# Side-chain substitutions in a minibinder against a Helicobacter OB domain

The site on the Transport-associated OB type 1 domain-containing protein from Helicobacter posed a mixed chemical problem. Hydrophobic side chains, which favor burial, lay beside glutamates and exposed backbone groups, which need water or polar partners. A binder had to cover the former without stranding the latter.

Target sequence: MNKIEGNLVALDSLLEISRLKVVAGDKVFFVLLLEQSLKDFMQKPLTLSFKENNILVAKKIQGAQNVFKSSILKIEEDTLFMRLSLECKEAKGGKIHALVPKNEELRELKEVDWCVLESEIMVIF

Starting binder, 93 residues: QKLSSKEKLEKLMKALREILEEARQLYADVYDEDGEEDEEARAKISPEALRELKERFRRVARKIAKHTNNPNLFDALEDLFKSFLRGNQVRRR

In silico complex, binder last:
Amino acid sequence: MNKIEGNLVALDSLLEISRLKVVAGDKVFFVLLLEQSLKDFMQKPLTLSFKENNILVAKKIQGAQNVFKSSILKIEEDTLFMRLSLECKEAKGGKIHALVPKNEELRELKEVDWCVLESEIMVIF
Amino acid sequence: QKLSSKEKLEKLMKALREILEEARQLYADVYDEDGEEDEEARAKISPEALRELKERFRRVARKIAKHTNNPNLFDALEDLFKSFLRGNQVRRR
Repeated sequence: MNKIEGNLVALDSLLEISRLKVVAGDKVFFVLLLEQSLKDFMQKPLTLSFKENNILVAKKIQGAQNVFKSSILKIEEDTLFMRLSLECKEAKGGKIHALVPKNEELRELKEVDWCVLESEIMVIF
Repeated sequence: QKLSSKEKLEKLMKALREILEEARQLYADVYDEDGEEDEEARAKISPEALRELKERFRRVARKIAKHTNNPNLFDALEDLFKSFLRGNQVRRR
């Protein structure tokens, strides 16, 4: 699990759906959840948690939320998958990990864009 | 007795909350506070209980989407429920 500490800075709701805006250092995350009654947590610290296999990685990602640019620190491989260690100062341990199917184009890159869907993030208060 | 449009929606939203609470209880031992899965606990979930819960969720979500005249809302609710069952929930220490 990747973990990033941040603060809840905005909240919008529609029926049982809440959309959270979270600031973590230089990064802004949006989170979409089936949850109510989060107004009391405005401006409070929280932890974002998301799985390594829920991260899209590419040379460039445009037009989406939760897209960030990071240097590739390490690549570990097996027969089918690559596990990328990506520099992320806001994350626990200064990095995040992305588990993706093998992609030869990623081996030649110094930097990538990575993305996590708003609905694939757990929030811990 | 005939319910107003607002009262019908509130009843549907309450039903959805009840289904989410039942889902939390069904999955109570599956995910820890970090979202890590206990495979043995996951395997103990009755496939029939889960199927019935999903079907109830879909029925309520479809009625909410119809009542609000919002055709994309059903798909959004269903996708978010799938994420909820995978452990993507608010947790409190």

Initially, the binder's first and fourth helices lay against target L15, E16, I17 and L34, while its terminal strand paired with target V123 and F125. All structures and outcomes reported here were computed, not measured. Each variant was compared with the parent sequence, the best design at that point, and mutation positions refer to the binder.

## 1. Position 86

Taken alone, R to H at position 86 was predicted to bind about as tightly as the parent sequence. In the fourth helix, R86 had formed a salt bridge with target E120. The shorter, mostly neutral histidine only grazed target K51, and binder N88 also lost hold of E120. These contacts appeared dispensable in this background.

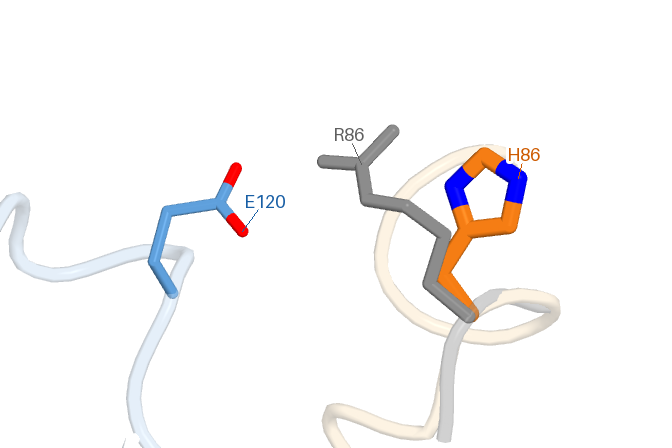
R to H at position 86 near target E120, with the old side chain gray, the new one orange and target residues blue. Dashes in these pictures mark polar contacts in a single prediction; the discussion ignores those that don't recur across predictions.

## 2. Position 88

For N to D at position 88, the computed verdict was detrimental. This loop asparagine had hydrogen-bonded to target E120 and the backbone of S119, whereas aspartate merely brushed M122. Binder Q89 gained contacts, but V90 left target L38. Replacing a hydrogen-bond donor with a negative charge probably suited this acidic region poorly.

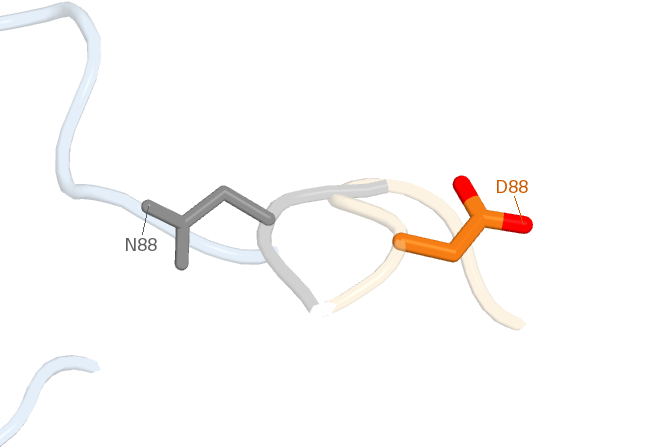
N to D at position 88, with the old binder laid onto the new pose.

## 3. Position 86

R to M at position 86 moved predicted binding in neither direction. The salt bridge to target E120 gave way to a hydrogen bond between the residue's backbone and target K51, and binder N88 lost its hydrogen bond to E120. The starting design again tolerated losing this charge.

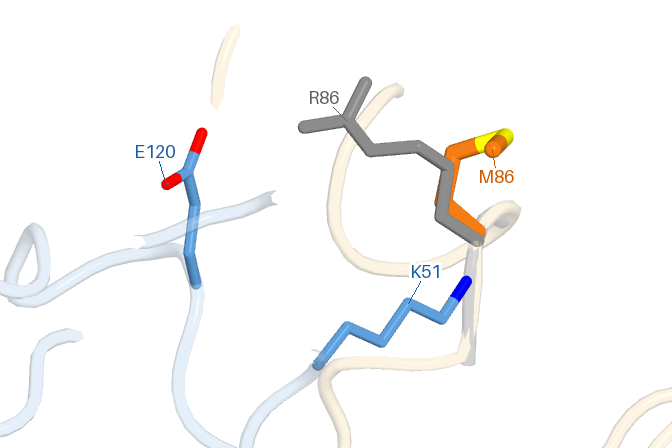
R to M at position 86, with target K51 and E120.

## 4. Position 24

The complex bearing R to Y at position 24 was predicted to be tighter, and this variant became the parent sequence. In the first helix, a salt bridge to target E35 became a hydrogen bond, plausibly held more firmly by the rigid tyrosine.

The gain may also have arisen elsewhere. Binder Y31 settled against target M122, and binder E36 and E37 paired with target K3 and K51. Meanwhile, binder D34 lost its salt bridge to K3, and N88 its hydrogen bonds to target S119 and E120.

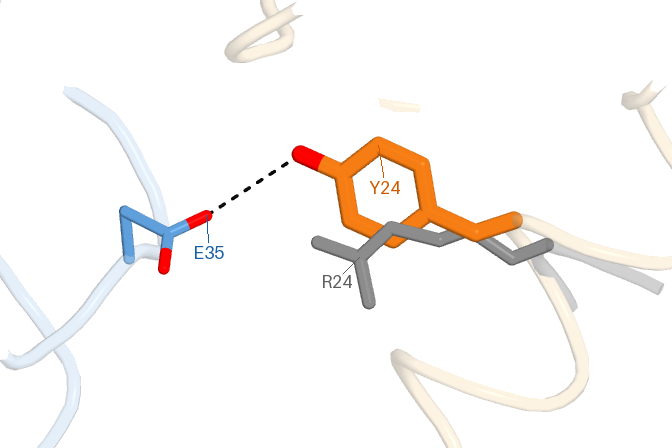
R to Y at position 24, with target E35.

## 5. Position 86

With R to M at position 86 in the new parent sequence, predicted affinity decreased. The bridge to target E120 disappeared, methionine scarcely reached K51, and binder N88 came away from target L33. The previously neutral mutation may have cost more because N88 no longer shared the hydrogen bonding to E120.

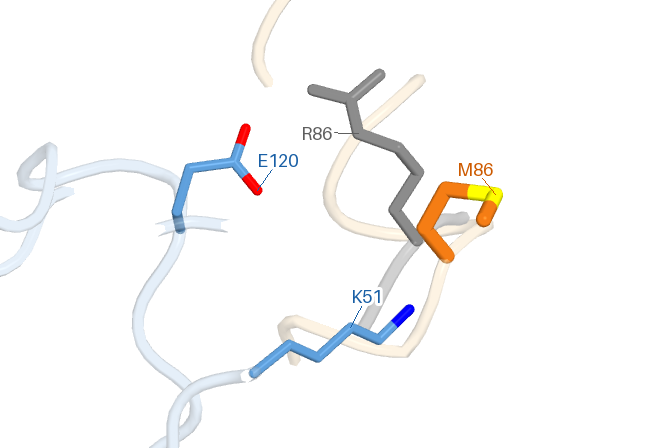
R to M at position 86, shown with target K51 and E120.

## 6. Position 13

M to R at position 13 shifted modelled binding favorably and was carried forward. Arginine preserved this first-helix position's packing against target L15 and E16 and added a salt bridge to E16, although binder R17 lost a hydrogen bond to target Q36. A long aliphatic stem with a positive tip apparently suited a leucine beside an acid.

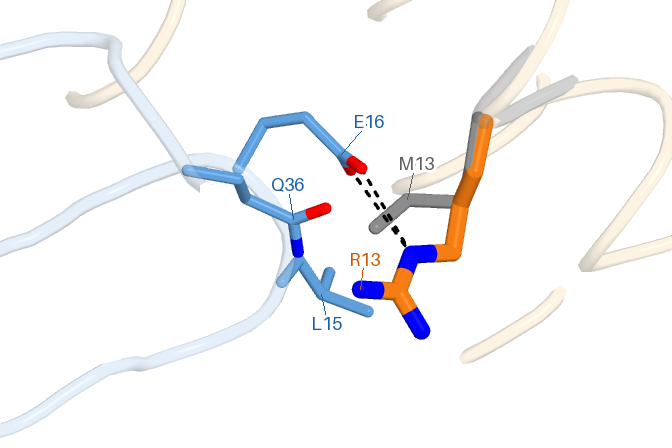
M to R at position 13, with target L15, E16 and Q36.

## 7. Positions 16, 88 and 89

Together, L to N at position 16, N to L at position 88 and Q to Y at position 89 were predicted to bind far less tightly than the parent sequence. Binder N88 had by then been hydrogen-bonding to the backbone of target L32 and I121. Leucine packed against target E120, I121 and M122 but could not replace those bonds.

Binder Y89 lost the backbone pairing with target V123, and N16 hardly touched target E16, which binder R17 also released. No single mutation could be assigned the loss.

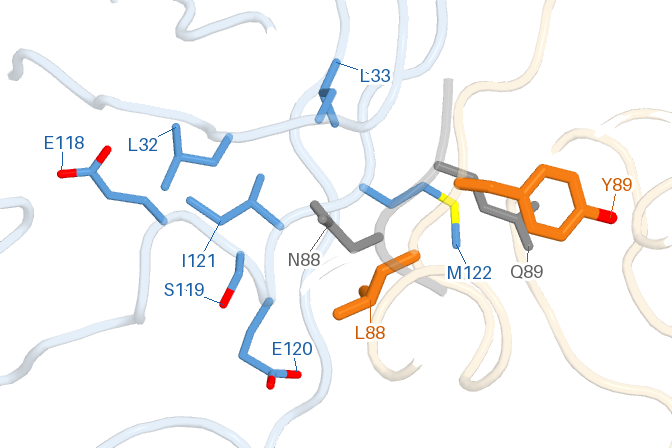
N to L at position 88 and Q to Y at position 89, with target L32, L33 and E118 through M122.

## 8. Positions 33, 88 and 89

The computed verdict on E to A at position 33, N to I at position 88 and Q to E at position 89 was strongly detrimental. The variant could not be placed reliably on the target, so its contacts were unknown. Binder E33 had only skimmed target I124, whereas N88 and Q89 had bonded to the target's backbone, making that loop the likelier source of the loss.

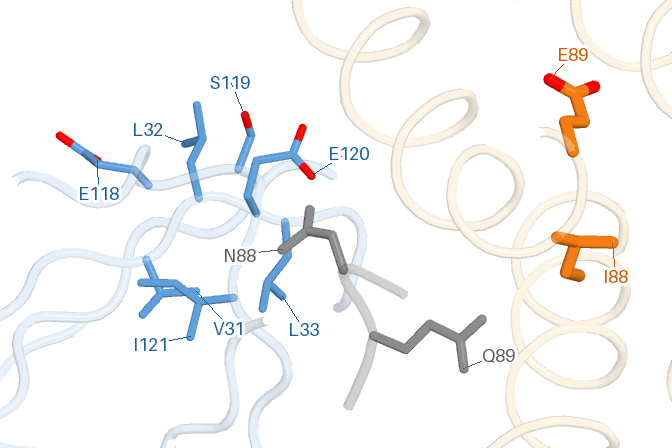
N to I at position 88 and Q to E at position 89, laid onto the earlier design's pose near target L32, L33 and E118 through I121.

## 9. Position 77

L to Y at position 77 produced no clear movement in predicted binding. Tyrosine kept this fourth-helix position against target I17, reached L34 and hydrogen-bonded to the backbone of L15. Binder S83 gained a bond to target E120, but L73 left target L15. Gains and losses may have cancelled, and leucine was retained.

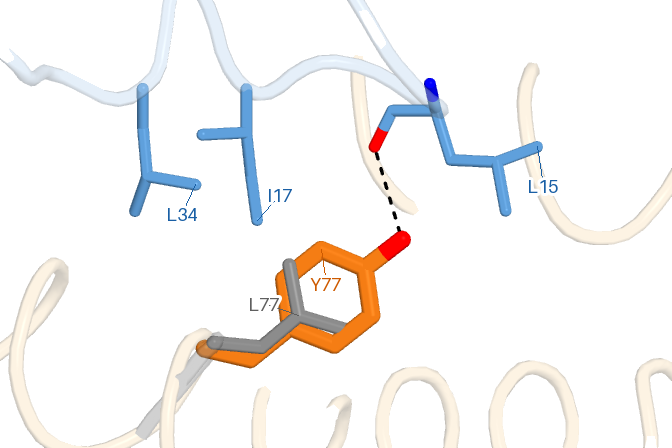
L to Y at position 77, with target L15, I17 and L34.

## 10. Positions 73, 88 and 93

The complex bearing L to M at position 73, N to I at position 88 and R to G at position 93 was modelled as far looser. Methionine still packed on target L15, but neither I88 nor G93 held any lasting contact. This removed the loop's bonds to target L32 and I121, along with the terminal residue's packing on I124 and pairing with F125. Either loss could have contributed, as could binder Y24 releasing target E35.

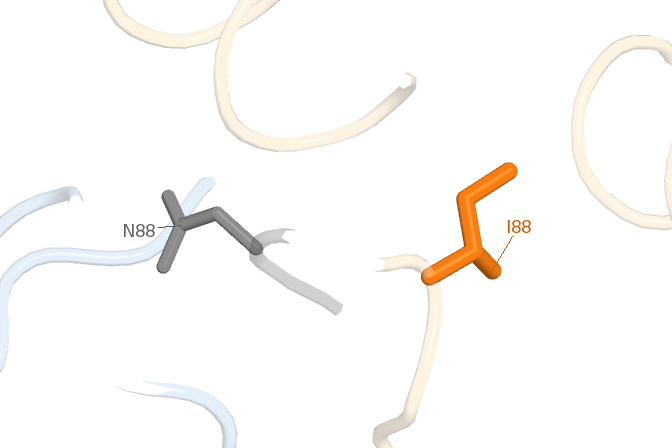
N to I at position 88, with the old binder laid onto the new pose.

## 11. Position 83

With S to V at position 83, predicted affinity fell sharply. This fourth-helix serine had nestled against target S119 and hydrogen-bonded to its backbone. Valine, branched and lacking a hydroxyl, made only glancing contact. Binder N88 also lost its bond to target L32, and binder Y24 and Y31 left target E35 and M122, suggesting that a small polar residue here helped seat the wider interface.

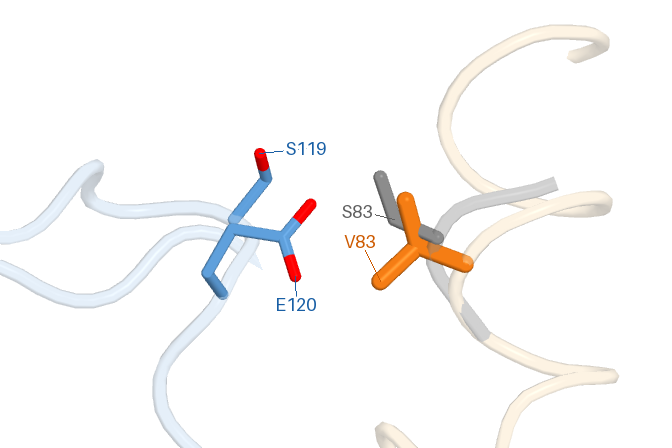
S to V at position 83, with target S119 and E120.

## 12. Position 63

K to G at position 63 left modelled binding where it was. Neither residue at this third-helix position engaged the target consistently, which fitted the neutral result. The parent sequence was kept.

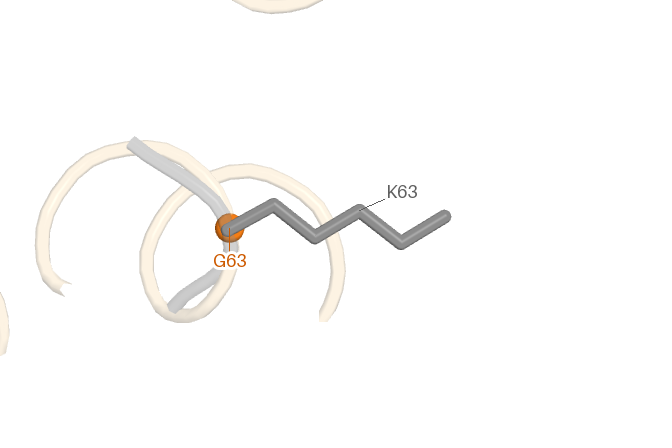
K to G at position 63, with no target residue close enough to draw.

## 13. Positions 21, 86 and 92

The variant combining E to A at position 21, R to V at position 86 and R to L at position 92 was expected to bind much less tightly. Position 21 had no stable contact either way, and L92 in the terminal strand kept target F41 while adding F125. V86, however, lost the bridge to target E120, and binder N88 slipped from target L33 and I121. This resembled variant 5, although the individual mutations were not separated.

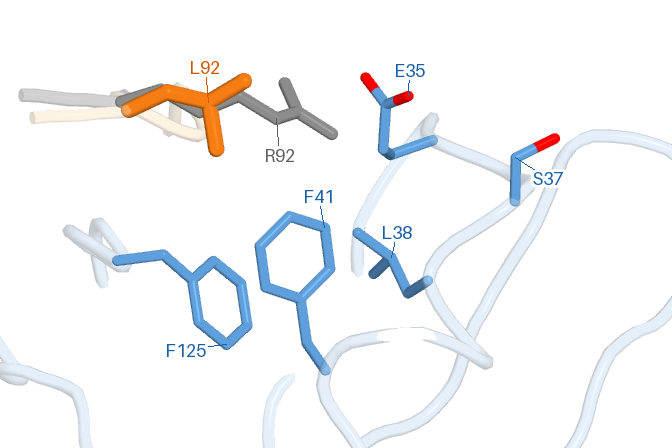
R to L at position 92, with target E35, S37, L38, F41 and F125.

## 14. Positions 9, 81 and 87

L to M at position 9, F to W at position 81 and G to W at position 87 were together computed to be highly unfavorable. Binder M9 packed on target L15, and W87 on target M1, K51 and M122. Yet W81 largely lost the phenylalanine's packing on target L34, and binder S83 no longer packed on target S119. The bulky rings may have displaced a close-fitting helix and loop, though neither was tested alone.

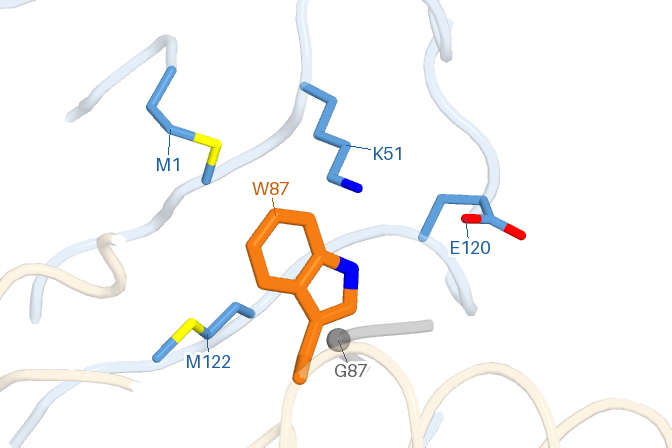
G to W at position 87, with target M1, K51, E120 and M122.

## 15. Positions 27, 33 and 58

With Y to Q at position 27, E to K at position 33 and R to T at position 58, predicted binding moved upward, and all three were carried forward. Positions 27 and 58, in the first and third helices, made no persistent target contact, while loop position 33 only grazed target I124 before and after. The contacts did not explain the gain, and no mutation could be credited individually.

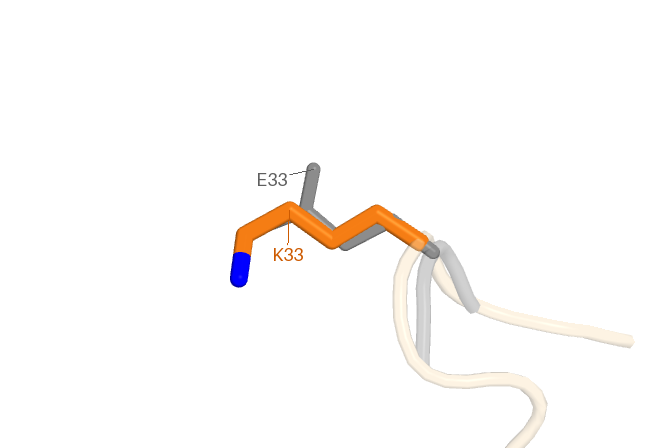
E to K at position 33, with no target residue close enough to draw.

## 16. Position 88

The complex bearing only N to I at position 88 was predicted to be far looser. Isoleucine lost the bonds to the backbone of target L32 and I121 and just brushed M122. Despite some new packing elsewhere, binder Y31, E36 and E37 lost contacts with target M122, M1 and K51. Removing the amide was thus sufficient for a large loss here, and plausibly contributed in variants 7, 8 and 10.

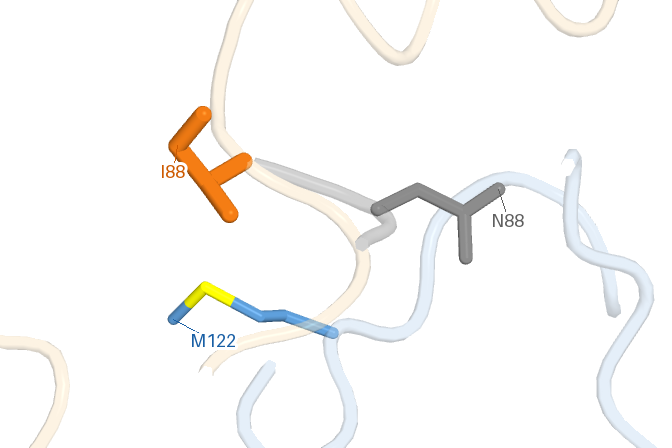
N to I at position 88 near target M122, with the old binder laid onto the new pose.

## 17. Position 77

With L to Y at position 77 in the updated parent sequence, predicted affinity was maintained. Tyrosine again added packing on target L34 and a bond to the backbone of L15, this time without losses elsewhere. Extra contacts at this position evidently brought little, and leucine stayed.

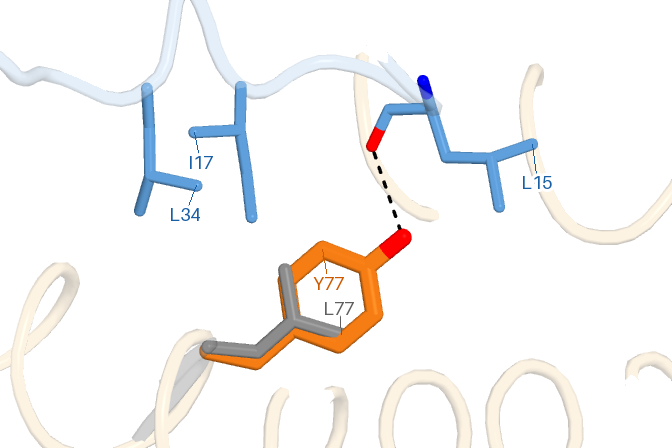
L to Y at position 77, shown with target L15, I17 and L34.

## 18. Position 76

A to V at position 76 left computed binding essentially unchanged and was not adopted. Both residues at this fourth-helix position lay at the fringe of target I17, so the added bulk probably buried little.

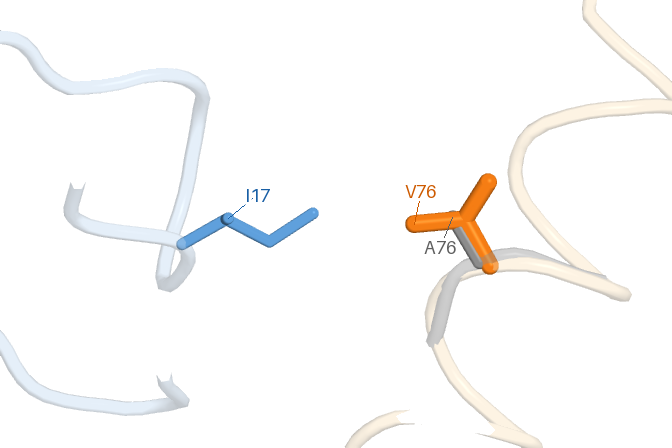
A to V at position 76, with target I17.

## What the predictions favored

The best design was variant 15, carrying R13, Y24, Q27, K33 and T58, and it was predicted to bind far better than the start.

Final sequence: QKLSSKEKLEKLRKALREILEEAYQLQADVYDKDGEEDEEARAKISPEALRELKERFTRVARKIAKHTNNPNLFDALEDLFKSFLRGNQVRRR

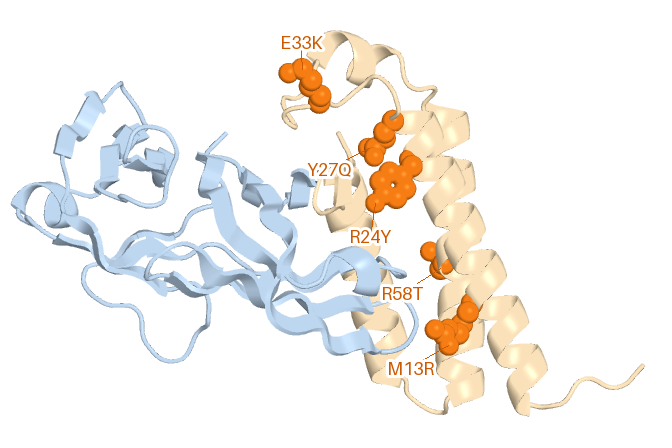
The final complex, with the target pale blue, the binder pale orange and side chains differing from the start as orange spheres.

In the confidently modelled final interface, binder L20, F57, L77, L80 and F81 covered the hydrophobic patch of target I17, L32 and L34. Binder residues 89 to 93 ran along target M122 to F125, pairing backbone to backbone.

Around these, the predictions favored precise polar partners: a small hydroxyl at binder position 83 for the backbone of target S119, and a neutral amide at 88 for that of L32 and I121. They also favored arginine at 13 for target E16, tyrosine at 24 for E35 and, once that tyrosine was present, arginine at 86 for E120.

They disfavored valine at 83, acidic or hydrophobic residues at 88 and, less certainly, paired tryptophans at 81 and 87. Larger side chains at 76 or 77 offered no predicted advantage.